Substitutions in a minibinder against a phage protein

The binder covered a surface of its target, a phage protein, made of strands rich in aromatic residues, the polar loop between two of them, and several nearby acidic side chains. Every structure and outcome described here was computed, and none was measured.

Target sequence: MFALQNKNTKQIMKVSYYFTNSDAGVEFDSQGDYFYLENDREELKKLLEFYREEGKITQFDDYPECGVGELDGYEIVEIELVVK

Starting binder, 94 residues: GSYNLRVKKRDDDGSTVEALLTLFEDDDGNVYAILRYPDDIEITDEQIKKLVKFFRKLIKRFLPVDLDEDKYDASVDEFVDEDTVYQVFLFQRR

This is the structural model for those sequences.
């Protein structure tokens, strides 16, 4: 399983699910309730490449919404869930 | 199985209210998205339409179903119980 980790803070990126009076979506949110995890590393590579080209993601077709610079400093890491 | 998600209603002033979203498929292959929130929150017909579009895209991250508009009819119902609104989104195969 794969995630996005900040190189400096070591924080794992999260998402929030939200709606407003005019919109509903998923966005990257370091204060969100849910970790953003993918089974396929290539999906995260595509996301980072797309984000680098577009600067932000404005709808939930393929990727959560993302403000300019929000994914700066994040890299793909492999993670393992451990039950104690 | 079913999935329960916390969802945030965001207002223009930056305030948020927590809602709960339950997603599941019944034995007949119908898919439910049930949004629960306090009864002092109002959702417009326009927002309901946007939520339908959103749930069609969201569902495939949780359930092995693709809610294509060509294949699934959407209907929405609402009831209130003990100060909680239950907004029920139902997707049925054509």
């Amino acid at each position: 399983m794969f995630a996005l980790q900040n190189k400096n803070t070591k924080q794992i990126m999260k998402v929030s699910y939200y709606f407003t009076n005019s919109d509903a979506g998923v966005e990257f949110d370091s204060q969100g309730d849910y970790f953003y995890l993918e089974n396929d590393r290539e999906e995260l590579k595509k996301l980072l490449e797309f984000y680098r080209e577009e600067g932000k993601i404005t709808q939930f077709d393929d990727y959560p919404e993302c403000g300019v610079g929000e994914l700066d400093g994040y890299e793909i890491v492999e993670i393992e869930l451990v039950v104690k | 199985g079913s999935y329960n998600l916390r969802v945030k209603k965001r207002d223009d002033d930056g305030s948020t209210v927590e809602a709960l979203l339950t997603l599941f498929e019944d034995d007949d292959g119908n898919v439910y998205a049930i949004l629960r929130y306090p009864d002092d929150i109002e959702i417009t017909d326009e927002q309901i339409k946007k939520l339908v579009k959103f749930f069609r895209k969201l569902i495939k991250r949780f359930l092995p179903v693709d809610l294509d508009e060509d294949k699934y009819d959407a209907s929405v119902d609402e009831f209130v119980d003990e100060d909680t609104v239950y907004q029920v989104f139902l997707f049925q195969r054509r």

The binder's first strand paired with the target backbone at Y17 and F19, while its helix lay across target residues 20 to 26 and F60. All substitutions were in the binder. Each variant was made from, and compared with, the running best, initially the starting design.

1. L5→Y, K8→I and K9→E altered the first strand, where L5 touched target Y17, K8 paired with the target backbone, and K9 contacted target F19 and N21. The predicted effect was strongly negative, and no reliable complex emerged. Replacing two lysines made the strand more negative, which may have suited this acidic target poorly.

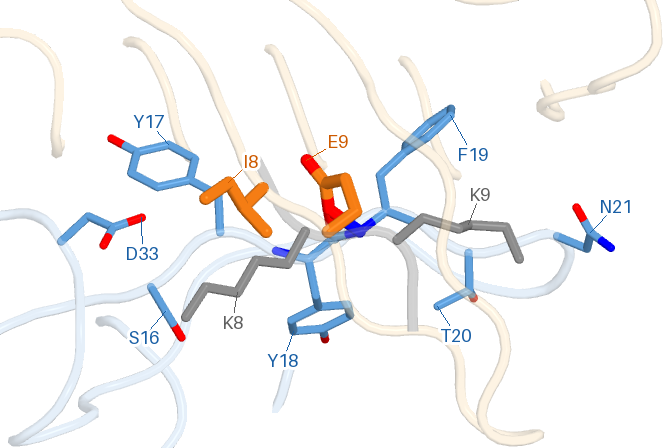
K8→I and K9→E near target Y17, F19 and N21, with old side chains gray, new ones orange and target residues blue. These views use one predicted model apiece and draw its polar contacts as dashes; the description keeps to bonds found in a majority of the models.

2. V7→I and L51→F enlarged two hydrophobic residues: V7 lay against target Y17, Y18 and F19, and L51 against F19. The variant was predicted to bind worse. I7 kept the same partners and F51 added target A24, but binder K57 lost its salt bridge to target D61. Extra bulk may have shifted the helix.

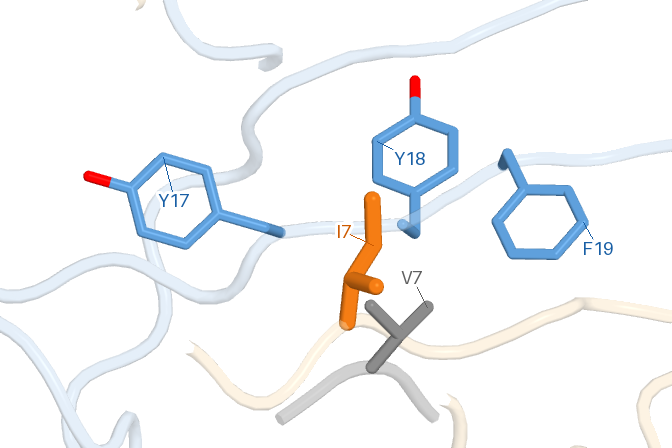
V7→I beside target Y17, Y18 and F19.

3. R10→F, K57→M and L58→I came together. R10 and K57 formed salt bridges with target E27 and D61 respectively, and L58 touched target Y17 and F60. The combination was predicted to be severely damaging. Both bridges vanished and I58 retained only Y17, so lost charge pairing and looser packing were both plausible causes.

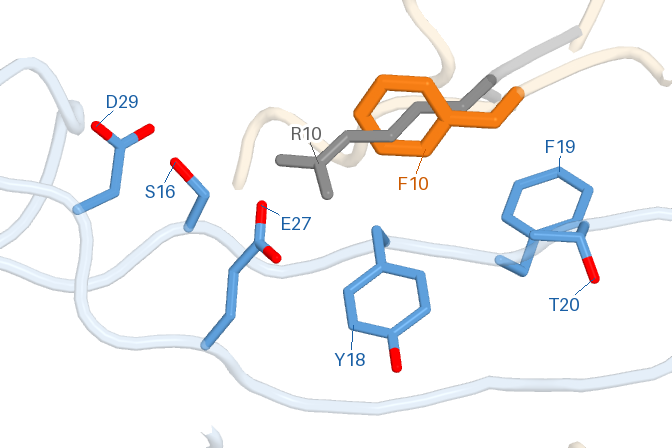
R10→F near target Y18, F19 and E27.

4. F54→Y and R61→Y changed the helix, where F54 covered target A24, G25, V26 and F60, and R61 paired with target E38. This was expected to reduce affinity. Y54 kept only A24, and Y61 merely grazed target D62. The added hydroxyl at 54 may have fitted poorly, and tyrosine could not replace the salt bridge.

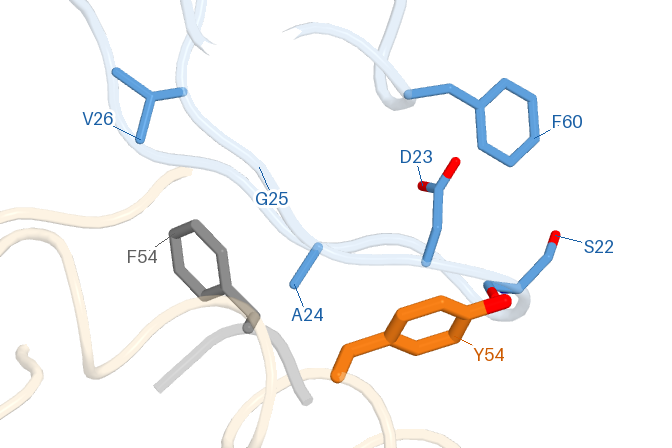
F54→Y near target A24, G25, V26 and F60.

5. V7→W and R10→N replaced the valine against target Y17, Y18 and F19 and the arginine bridging to target E27. The variant was predicted to bind far worse, with no dependable placement on the target. Tryptophan was probably too large for the paired strands, although the shorter, uncharged asparagine may also have contributed.

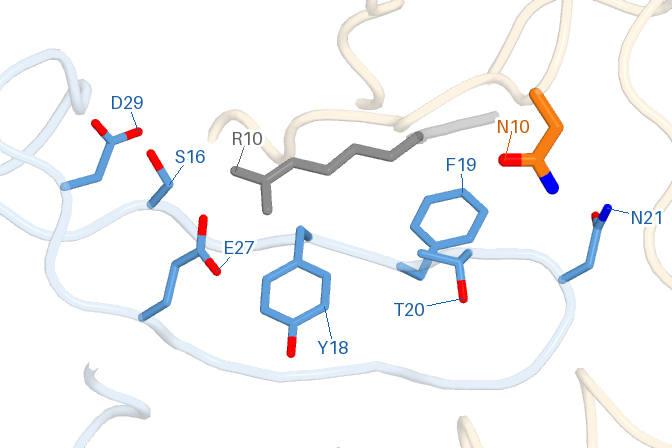
R10→N near target Y18 and E27, with the variant laid onto the earlier design's pose.

6. K9→H and R10→H placed histidines where lysine had hydrogen-bonded to target N21 and arginine had paired with target E27. The pair was predicted to be tolerated, with essentially no change, and was not kept. H9 retained the N21 bond, while H10 hydrogen-bonded to E27. A polar partner apparently could stand in for the salt bridge.

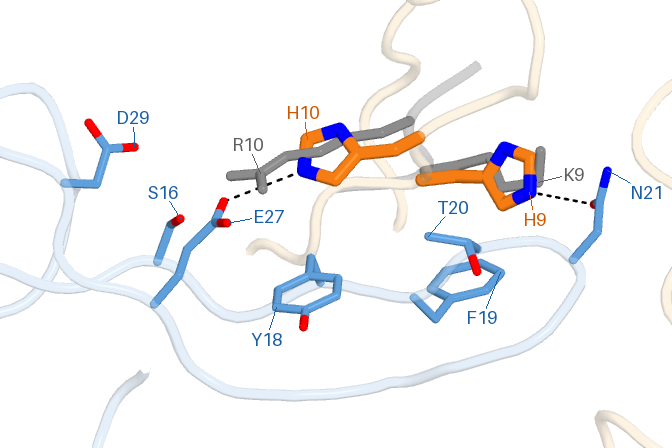
K9→H and R10→H near target F19, N21 and E27.

7. K9→H was combined with F54→L and K57→Y. K9 touched target F19 and N21, F54 spanned target A24 to V26 and F60, and K57 contacted target F60 and D61. The predicted effect was positive, and this became the running best. H9 rested on F19, L54 on A24 and G25, and Y57 on V26. A smaller residue at 54 with a ring at 57 may have seated the helix better, though neither was tested alone.

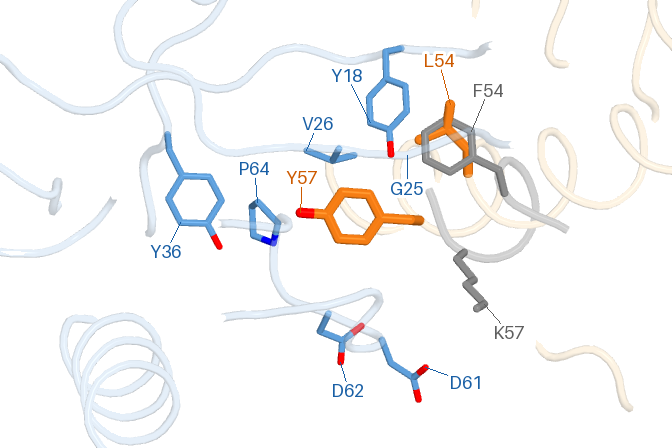
F54→L and K57→Y near target G25, V26 and D61.

8. H9→V, Q47→N and L51→V shrank three side chains. H9 touched target F19, Q47 hydrogen-bonded to the target backbone at T20, S22 and D23, and L51 touched target F19 and A24. Binding was predicted to be worse. V51 kept its partners, but V9 hardly reached F19 and N47 only touched S22, suggesting that the shorter residues held the loop region less well.

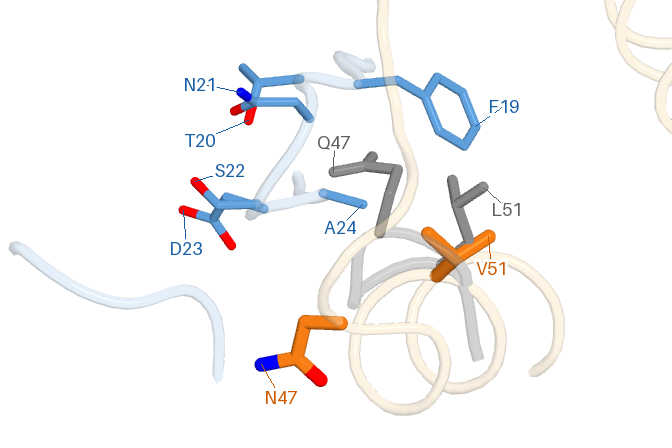
Q47→N and L51→V near target F19, S22 and A24.

9. A19→S changed a second-strand residue touching target F19, and L54→A trimmed the leucine over target A24 and G25. A large reduction in affinity was expected. S19 still met F19, but A54 now touched target D23 and A24, and binder I43 lost F19. The helix probably slipped without the leucine's bulk, although the polar serine could share the blame.

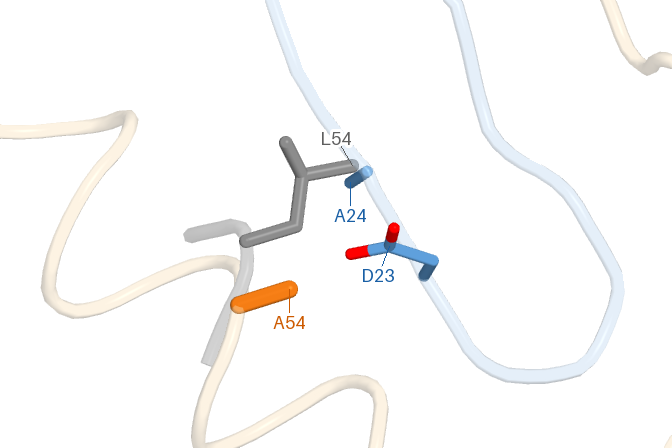
L54→A near target D23 and A24, with the old binder laid onto the new pose.

10. V7→Y, K8→R and A19→S affected the valine against target Y17 to F19, its backbone-paired neighbor, and the alanine on target F19. The predicted effect was very negative, and the binder found no convincing position. As with tryptophan, a large ring at 7 may have obstructed strand pairing, but the other substitutions could not be excluded.

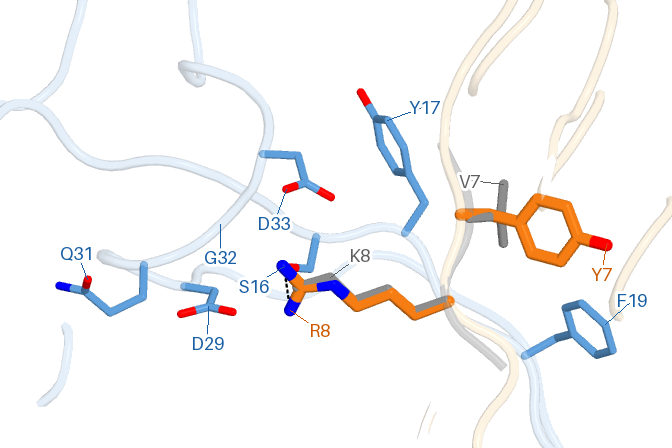
V7→Y and K8→R near target Y17, F19 and D33.

11. Q47→V and K50→N altered the start of the helix, where Q47 hydrogen-bonded to the target loop's backbone and K50 touched target D23. The pair was predicted to be advantageous and was carried forward as the running best. V47 packed against target F19, N21 and S22, while N50 touched D23 and A24. Compact packing by F19 may have outweighed the lost hydrogen bonds.

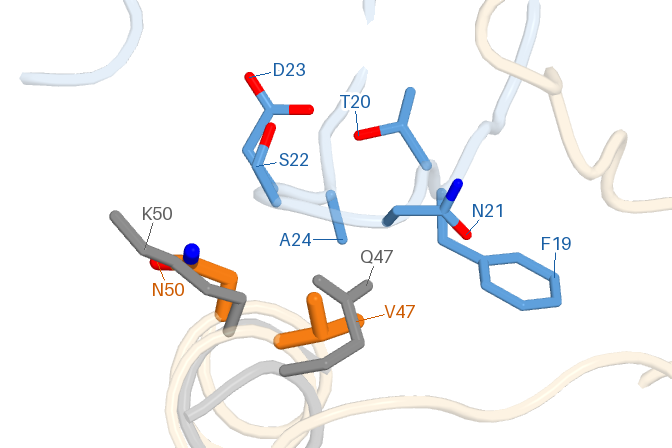
Q47→V and K50→N along target F19 to A24.

12. V47→L lengthened the residue against target F19, N21 and S22, and L54→Q made the residue over target G25 polar. This variant was predicted to bind much worse. L47 added target D23 and Q54 moved to target A24, while binder L51 lost F19 and Y57 lost target V26. Either substitution could have displaced the helix.

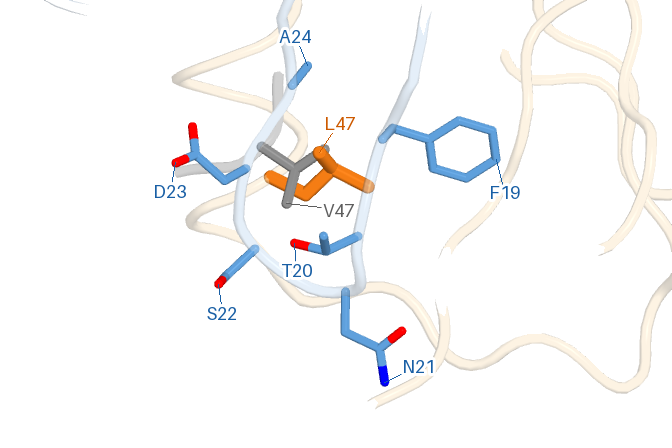
V47→L beside target F19, N21, S22 and D23.

13. V7→A reduced the residue against target Y17, Y18 and F19, while L58→F enlarged another on Y17. The change was predicted to be highly damaging. F58 gained target V26 and P64, but A7 kept only Y17, and binder V47 and L51 both lost F19. New peripheral contacts apparently could not compensate for a loosened center.

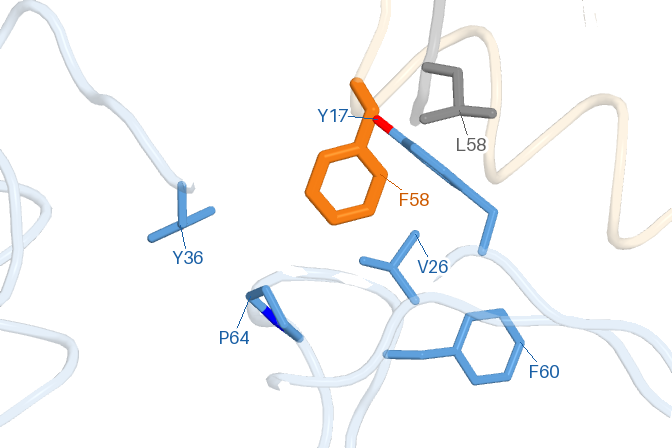
L58→F near target Y17, V26 and P64.

14. F62→Y modified a helix residue on target Y17, while A74→K and V85→I changed strand positions with no consistent target contact. The predicted effect was neutral, and the running best stood. Y62 kept its packing and added a hydrogen bond to Y17, but binder V47 lost target F19, perhaps offsetting it. The other two positions stayed clear of the target.

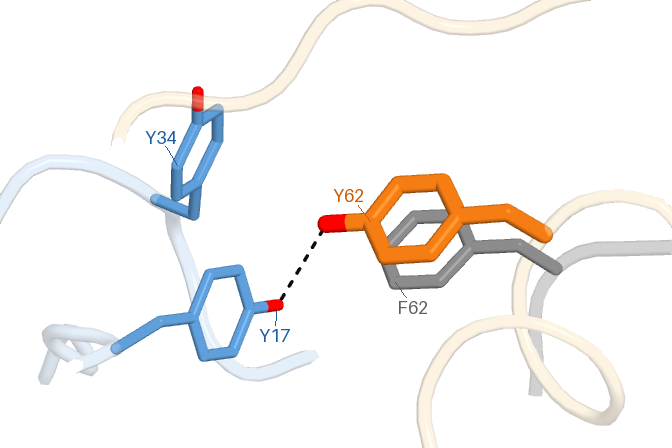
F62→Y beside target Y17 and Y34.

15. H9→F and Y57→A followed. In the running best, H9 touched target F19 and T20 and hydrogen-bonded to N21, while Y57 covered target V26. The substitutions were expected to reduce affinity. F9 still packed there but could not form that bond, and A57 made no lasting contact. Either loss might have mattered.

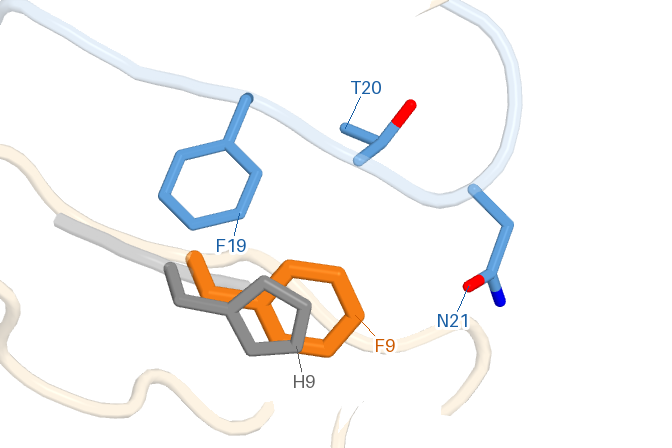
H9→F beside target F19, T20 and N21.

16. E42→Q, Y57→F and F62→R changed a loop residue grazing target N21 and the rings on target V26 and Y17. The predicted effect was negative. Q42 remained marginal, F57 added target Y36, Y63 and P64, and R62 hydrogen-bonded to Y17 without packing on it. Losing that aromatic contact, along with binder R61's bond to the target L37 backbone, may have outweighed the gains.

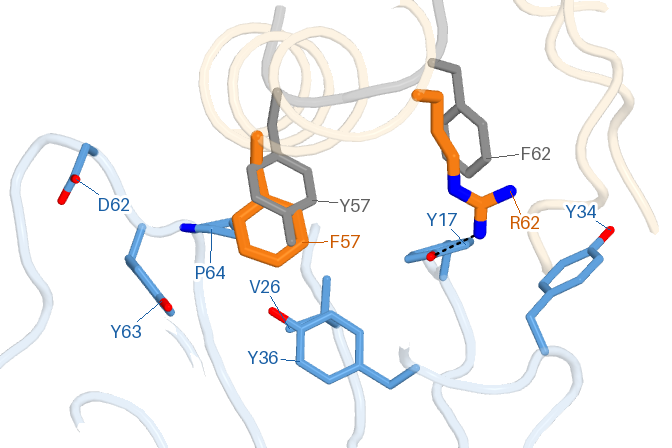
Y57→F and F62→R near target Y17, V26, Y36 and P64.

The best design overall was variant 11, carrying K9→H, Q47→V, K50→N, F54→L and K57→Y. It was predicted to bind far better than the starting design, with a confidently modelled interface.

Final binder: GSYNLRVKHRDDDGSTVEALLTLFEDDDGNVYAILRYPDDIEITDEVIKNLVKLFRYLIKRFLPVDLDEDKYDASVDEFVDEDTVYQVFLFQRR

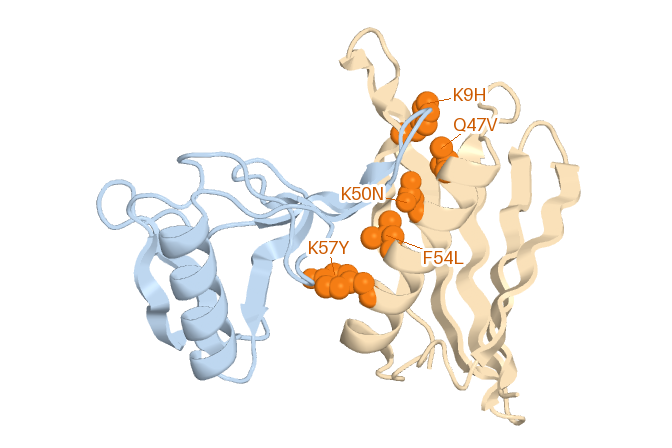
The whole final complex, with the target pale blue, the binder pale orange, and side chains that differ from the start as orange spheres.

The predictions favored a binder whose strand paired with target Y17 and F19 through positions 8 and 10, and which surrounded F19 with binder V7, H9, A19, V47 and L51. They favored valine at 7, a residue able to hydrogen-bond to target N21 at 9, and a polar or positive partner for target E27 at 10. Along the binder's helix, they favored compact V47 and N50 against the target loop, L54 over target G25, an aromatic residue at 57 on target V26, L58 and an aromatic residue at 62 on target Y17, and R61 beside target E38.

Because substitutions always came in groups, these preferences remained inferences. The predictions argued against large rings or alanine at binder position 7, very small or polar residues at 54, and gaining peripheral contacts at the expense of packing around target F19.